Nanobody design against an archaeal response regulator

The target is a response regulator from a Nitrososphaerota archaeon.

Target sequence: MEENGSLKTMIVDDEEDNLSLYKDYLSSKGHQVTSSLTANNIMDEYENTHPDITIIDYKLPGKDGIDAAIELLTKYPSAPILFVTAYDNLNKEILRNHIFENKHIDILLKPVKLIKIETCMFNLVYKDKDSIIPHLRN

Starting nanobody, numbered sequentially along the chain: QVQLVESGGGLVQSGDSLRLSCTASGRTSDIYIMGWYRQAPGKRRELVADIDTRGSADYADSVKGRFTISRDNTKDTVYLQMNSLKPEDTAVYYCNAAGLPRIRHYWGKGTQVTVSS

The two are predicted to dock like this:
């Protein structure tokens, strides 16, 4: 079995308390985290940092999370994207939009357990048949 | 994988009712939403109604008040009750199911509904 490794993680959320909480937790697990309060420059930030995964809220000032995801996926169709949001209808909106079909997307509804965020990150990045994370299973 | 099997289509007259059913089998645990789309000849496939695991349903404007979607969690089955049918409802009706992670859509083979005037 291959061990899942450290991930370069970009996080976008307009609430500083959320960013601090997610960053502290994921950094304690060995992940490299960059964060932003907006998605307005998402493509530039993505291309400058080359993240393994982007974690983004839907409700953002300016460019919202769906528009940001569409922008990223138009140029990088395999980019893993994890939505962490309080908007409880996002599942329907994502599942109904054809551009997201067969994309590496998952959605977590706030409030969310921090371990669940990391588990979903690994599932999206390492989702092939042979990747298993033993300590996360116990 | 998920397989979807529709039933209940047919030929009816304007004003009649029909009930469609769709049963999912296979790896159904990832399915979040199930529903019905329809496609008339020369038209795009359009959403008719869907329902999520919480029981929250949505309808196309053209069928509101006439169609009702419901879901039986114990049978992995969704139903579409179609009342006050009109010739404009004539189409192939496709069952759809979709889930996360990795957006995957599953489709039935479709069942014909024909409404004569």
């Amino acid at each position: 079995m291959e061990e899942n490794g450290s991930l370069k993680t970009m996080i976008v959320d307009d609430e500083e308390d959320n960013l601090s909480l997610y960053k502290d937790y994921l950094s304690s697990k060995g992940h490299q985290v960059t964060s932003s309060l907006t998605a307005n420059n998402i493509m530039d930030e993505y291309e400058n940092t080359h993240p393994d995964i982007t974690i983004i809220d839907y409700k953002l000032p300016g460019k919202d999370g769906i528009d940001a995801a569409i922008e990223l996926l138009t140029k990088y169709p395999s980019a893993p994207i994890l939505f962490v949001t309080a908007y409880d209808n996002l599942n329907k909106e994502i599942l109904r939009n054809h551009i997201f079909e067969n994309k590496h997307i998952d959605i977590l509804l706030k409030p969310v357990k921090l371990i669940k965020i990391e588990t979903c990150m690994f599932n999206l990045v390492y989702k092939d048949k042979d990747s298993i994370i033993p300590h996360l299973r116990n | 994988q998920v397989q979807l099997v529709e039933s209940g289509g047919g030929l009816v007259q304007s004003g009649d009712s029909l009930r469609l059913s769709c049963t999912a089998s296979g790896r159904t645990s990832d399915i979040y939403i199930m529903g019905w789309y329809r496609q008339a000849p020369g038209k795009r496939r359009e959403l008719v109604a869907d329902i999520d695991t919480r029981g929250s349903a949505d309808y196309a404007d053209s069928v509101k008040g006439r169609f009702t979607i419901s879901r039986d969690n114990t049978k992995d089955t969704v139903y579409l009750q179609m009342n006050s049918l009109k010739p404009e409802d004539t189409a192939v009706y496709y069952c759809n199911a979709a889930g996360l992670p990795r957006i995957r859509h599953y489709w039935g083979k479709g069942t014909q509904v024909t409404v004569s005037s």

All structures here are computer models, and all effects on binding are predicted from them rather than measured.

Trial 1. The binder's Ile33 to Leu in CDR1 and Gly99 to Ala in CDR3 are together expected to help. Leu33 rests against the target's Lys92 and Leu95, as isoleucine does, and position 99 only grazes target Leu95 in either form. Elsewhere, binder Leu47 gains contact with target Arg96. These small differences do not show which replacement matters, and both go forward in the working design.

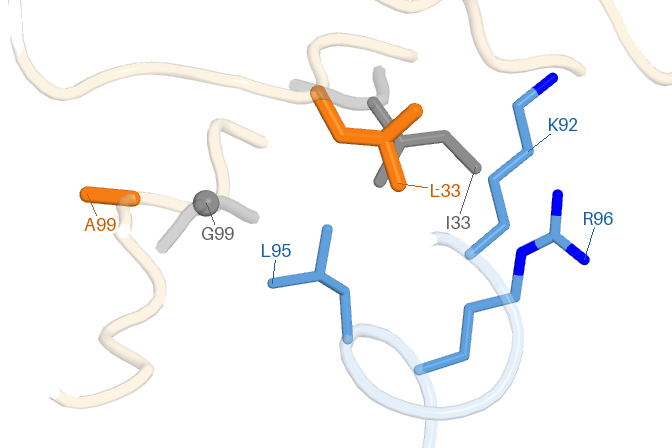
Ile33 to Leu and Gly99 to Ala, with old side chains in gray, new ones in orange, and target Lys92, Leu95 and Arg96 in blue. These views use one predicted model apiece and draw its polar contacts as dashes; the discussion ignores those that don't recur across predictions.

Trial 2. Changing Ser56 to Asn in CDR2 is expected to make little difference. Both residues hydrogen bond to target Lys92 through their backbone, a contact that needs no particular side chain, which may explain the tolerance. Ser56 stays.

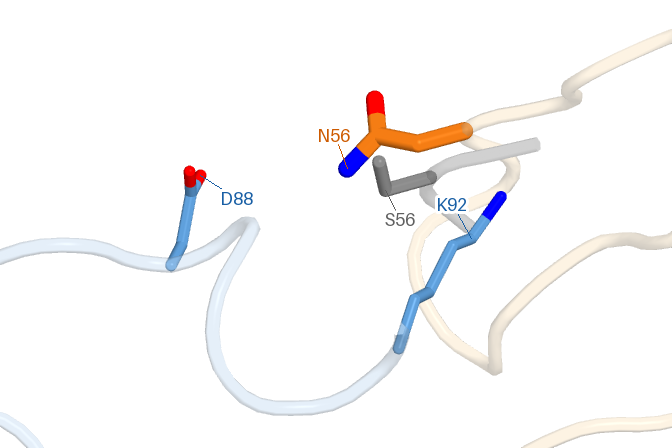
Ser56 to Asn, shown with target Asp88 and Lys92.

Trial 3. Pro101 to Leu in CDR3 is expected neither to help nor to hurt. Either side chain lies against target Asp106. New contacts appear elsewhere, including a salt bridge from binder Asp52 to target Lys92, but they bring no clear predicted benefit. The working design keeps Pro101.

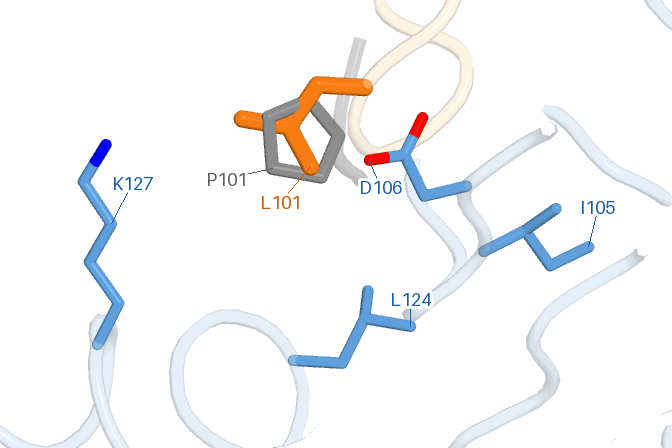
Pro101 to Leu beside target Ile105, Asp106, Leu124 and Lys127.

Trial 4. Arg102 to Phe in CDR3 is expected to help greatly. The arginine lies against target His104 and shares a backbone hydrogen bond with target Ile105. Phenylalanine keeps both, adds a backbone bond to target Asn102, and reaches the target's Leu124, Asp128, Lys129 and Ile132. Its binder neighbours Pro101 and Arg104 also gain contact with target Ile132 and Lys129, respectively. A flat, nonpolar ring probably suits these hydrophobic residues and the carbon portions of the charged ones better than a flexible cation does. Phe102 joins the working design.

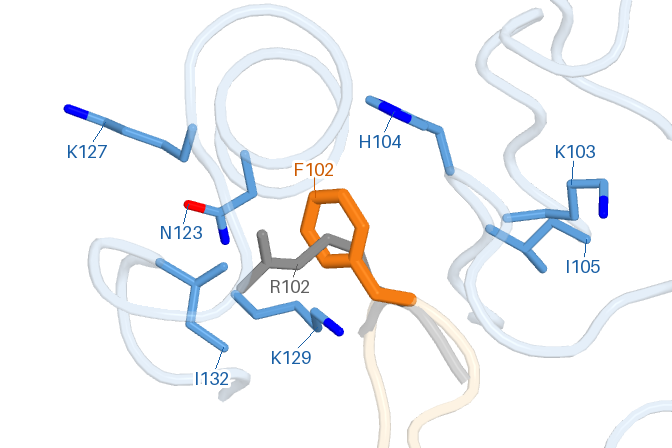
Arg102 to Phe among target residues including His104, Ile105, Lys129 and Ile132.

Trial 5. The replacement Ile103 to Met in CDR3 is expected to hurt. Isoleucine sits against the target's Leu95, Phe100, Glu101 and Ile105, a largely hydrophobic patch. Methionine trades target Glu101 for Ile94 and preserves the backbone bond to target Asn102. Since it is also nonpolar, its greater length or flexibility may be the difficulty. Ile103 is retained.

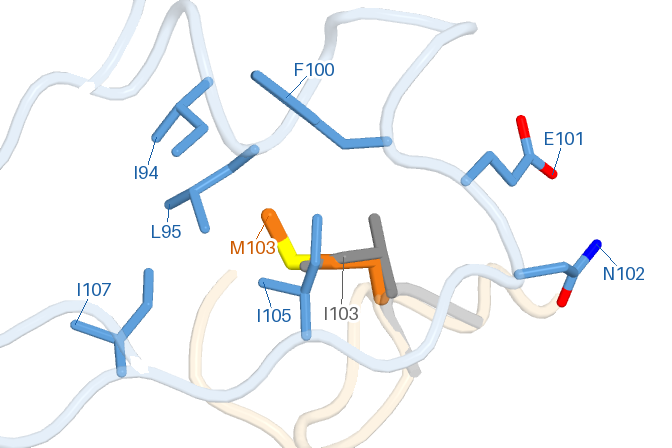
Ile103 to Met with target Ile94, Leu95, Phe100, Glu101 and Ile105.

Trial 6. Two CDR3 replacements, Leu100 to Asn and Phe102 to Tyr, are expected to hurt when made together. Position 100 gives up nonpolar contact with target Leu95 and Ile107 for a hydrogen bond to target Asn91. Tyr102 adds bonds to the backbone of target Lys103 and Asn123, but loses the target's Leu124, Lys129 and Ile132. The new hydrogen bonds may not repay the lost packing, since polar groups must shed water to form them. Neither replacement can be blamed alone, and both are dropped.

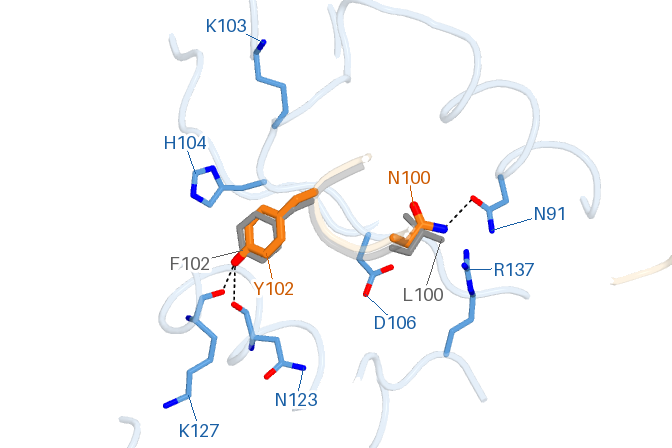
Leu100 to Asn and Phe102 to Tyr near target Asn91, Lys103, His104 and Asn123.

Trial 7. Combining Phe102 to Arg with Ile103 to Lys in CDR3 is expected to hurt severely. The model cannot place this binder reliably, so there are no new contacts to read. The pair undoes the favorable change of trial 4 and puts a charge where isoleucine meets the target's hydrophobic patch, and both could contribute. The working design is unchanged.

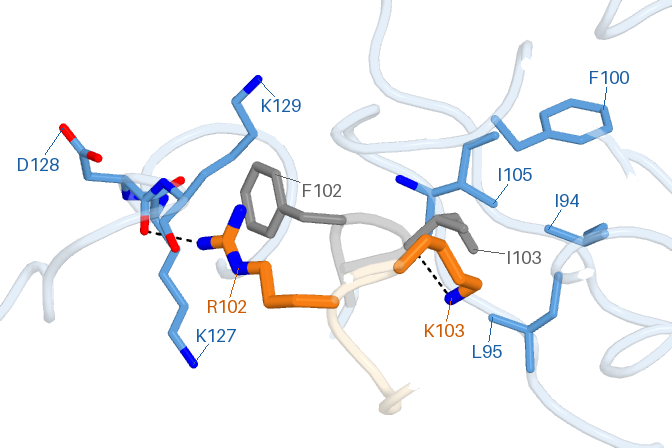
Phe102 to Arg and Ile103 to Lys, shown with target Leu95, Phe100, Ile105, Asp128 and Lys129.

Trial 8. In CDR1, Arg27 to Lys together with Leu33 to Ala is expected to hurt. Arg27 hydrogen bonds to the backbone of target Lys129, whereas lysine finds no lasting partner. Ala33 merely brushes target Leu95, where leucine leans on both Lys92 and Leu95. Contacts with target Lys92 also rearrange: binder Asp50 gains a salt bridge, while Asp52 loses its packing and Ser56 a hydrogen bond. Shorter reach at either replaced position could explain the result, and neither change is kept.

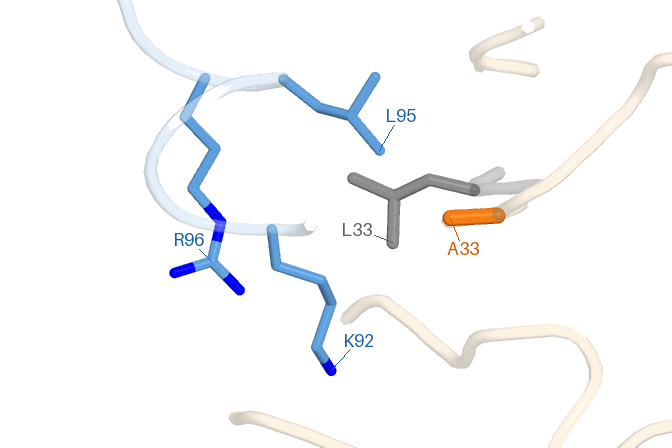
Leu33 to Ala next to target Lys92, Leu95 and Arg96.

Trial 9. Ser56 to Glu in CDR2 comes with Ile103 to Leu in CDR3, and the pair is expected to hurt. Glu56 keeps the backbone bond to target Lys92 but lacks serine's side-chain bond to it. Leu103 meets the same target residues as isoleucine, although binder Phe102 loses its backbone bond to target Asn102. Leucine's different branching may nudge the loop, but its effect cannot be separated from that of Glu56. Both are set aside.

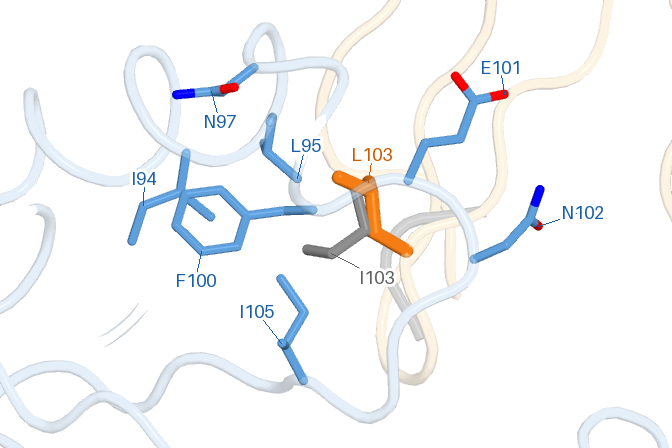
Ile103 to Leu among target Leu95, Phe100, Glu101, Asn102 and Ile105.

Trial 10. Making Tyr32 to Leu in CDR1 alongside His105 to Arg in CDR3 is expected to hurt. Leu32 still touches target Leu95 but loses tyrosine's hydrogen bond and packing with target Asn91. Arg105 preserves histidine's bond to the backbone of target Leu95 and its contact with target Glu101, adding a salt bridge to the latter. The loss at Asn91 may outweigh that bridge, or arginine may carry its own cost. Tyr32 and His105 remain.

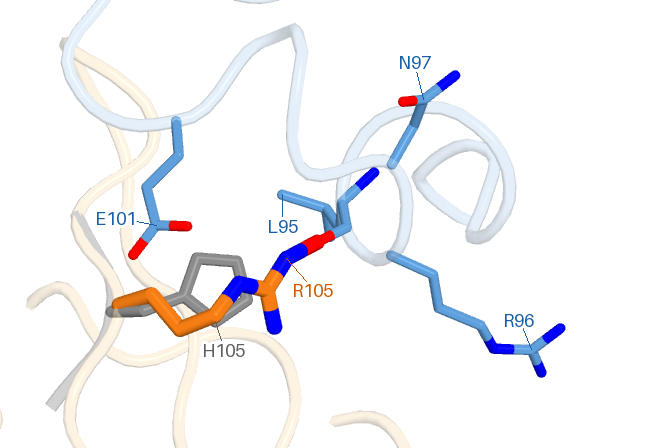
His105 to Arg beside target Leu95, Arg96, Asn97 and Glu101.

Trial 11. Asp52 to Asn in CDR2 and Ile103 to Phe in CDR3 are jointly expected to hurt a great deal. No dependable arrangement of the complex emerges, so any explanation is tentative. Asparagine removes a negative charge beside target Lys92, and phenylalanine may be too bulky for the space by target Leu95 and Phe100. Neither is carried forward.

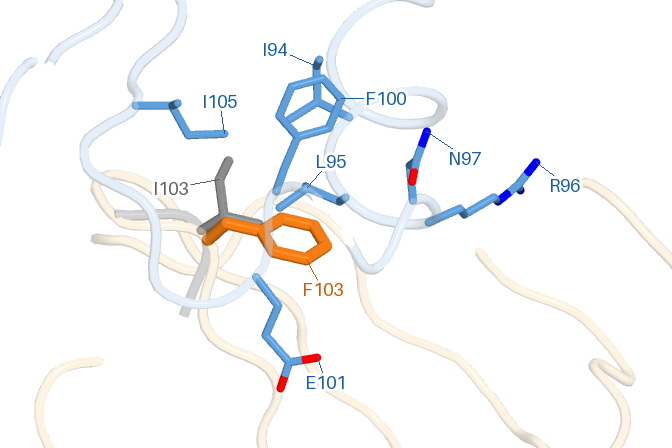
Ile103 to Phe, shown with target Ile94, Leu95, Phe100 and Ile105.

Trial 12. The CDR3 pairing of Phe102 to Trp and His105 to Arg is expected to hurt. The larger ring picks up packing with target Asn102 and Lys103 but loses target Leu124, and binder Arg104 parts from target Lys129. Arg105 simply repeats histidine's contacts, this time without a salt bridge. Because binder Arg27 and Asp30 also gain target contacts, the contacts offer no clear explanation. The working design keeps Phe102 and His105.

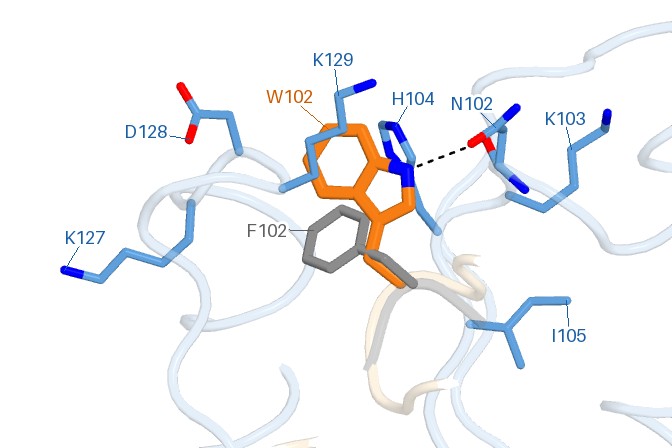
Phe102 to Trp near target Asn102, Lys103, His104, Asp128 and Lys129.

Trial 13. On its own, Ile103 to Arg in CDR3 is expected to hurt badly. The binder's placement becomes too uncertain to assign contacts, but here a single replacement is responsible. A long, charged side chain probably fits poorly against the target's Leu95, Phe100 and Ile105, even with its acidic Glu101 nearby. The replacement is discarded.

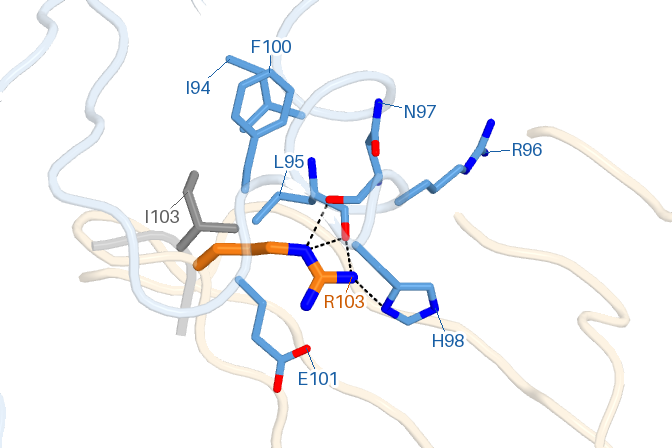
Ile103 to Arg with target Leu95, Arg96, Phe100 and Glu101.

Trial 14. On its own, Ile103 to Ala in CDR3 is expected to help by a wide margin. Alanine gives up the target's Leu95, Glu101 and Ile105, keeping contact with Phe100 and the backbone bond to Asn102. Meanwhile, binder Arg54 gains hydrogen bonds to target Asn89 and the backbone of target Asp88, and binder Leu100 reaches target Asn91. One inference is that position 103 is cramped, and a small side chain lets the rest of the binder settle. That fits the setbacks with Met and Arg, and with the pairs containing Lys, Leu or Phe. Ala103 enters the working design.

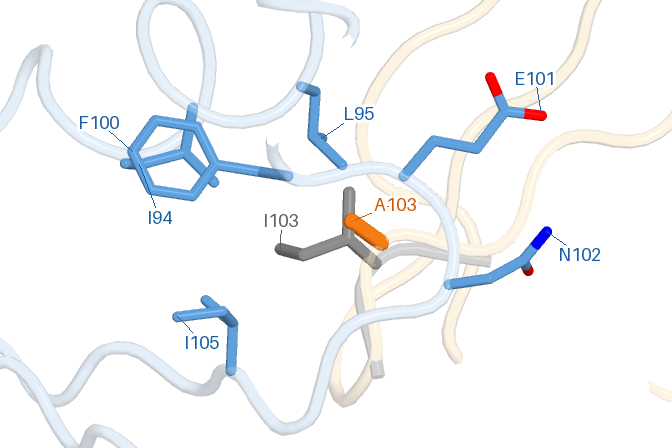
Ile103 to Ala among target Leu95, Phe100, Glu101, Asn102 and Ile105.

Trial 15. From Ala98 to Gly in CDR3, no appreciable change is expected. Alanine's methyl group rests on target Leu95, which glycine hardly reaches. That contact seems to matter little, perhaps because binder Tyr32, Leu33 and Leu100 also cover this leucine. Ala98 stays.

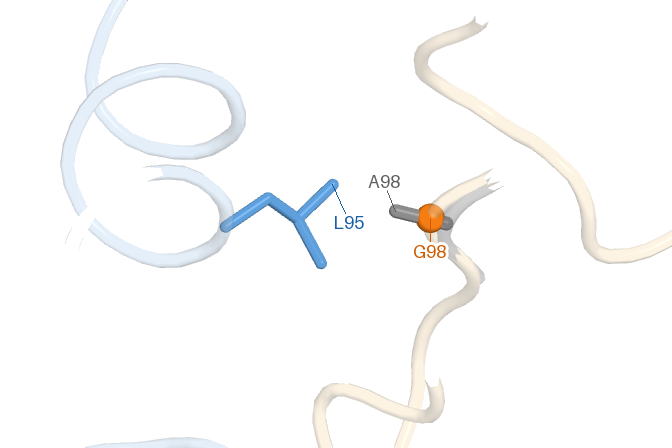
Ala98 to Gly beside target Leu95.

The best design overall is the working design from trial 14, carrying Ile33 to Leu, Gly99 to Ala, Arg102 to Phe and Ile103 to Ala. Together these are expected to help greatly relative to the start, and the interface is modelled with confidence.

Final sequence: QVQLVESGGGLVQSGDSLRLSCTASGRTSDIYLMGWYRQAPGKRRELVADIDTRGSADYADSVKGRFTISRDNTKDTVYLQMNSLKPEDTAVYYCNAAALPFARHYWGKGTQVTVSS

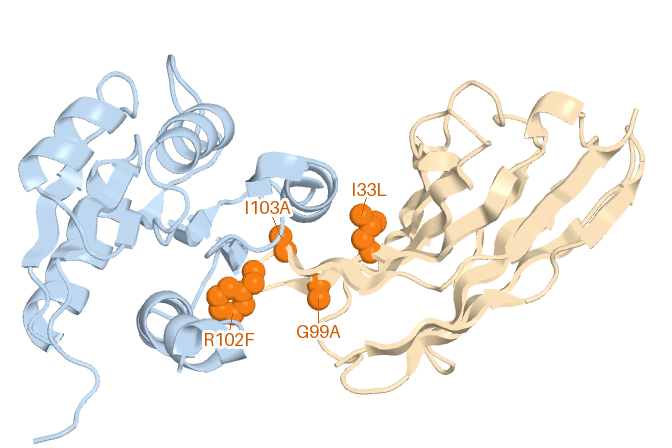
The whole final complex, with the target in pale blue, the binder in pale orange, and side chains that differ from the start as orange spheres.

Against this target, the predictions most clearly favor phenylalanine at binder position 102 and a small side chain, alanine, at 103. In the final model the ring lies against the target's His104, Leu124, Lys127 and Asp128, the alanine touches target Phe100, and this stretch of backbone pairs with target Asn102, Lys103 and Ile105.

The favored design also surrounds target Leu95 with aromatic or aliphatic side chains at binder positions 32, 33 and 100, while binder His105 bonds to its backbone. CDR2 supplies complementary charges: Asp50, Asp52 and Asp58 face the target's Lys92 and Arg96, and Arg54 pairs with target Asp88, although no trial isolates these salt bridges.

The predictions disfavor arginine at binder position 102 and long or charged side chains at 103. With less certainty, because the replacements come in pairs, they also disfavor leucine or phenylalanine at 103, tyrosine or tryptophan at 102, arginine at 105, and reduced packing at 32, 33 or 100. Asn56, Gly98 and Leu101 each appear tolerated in the binder, but offer no expected gain.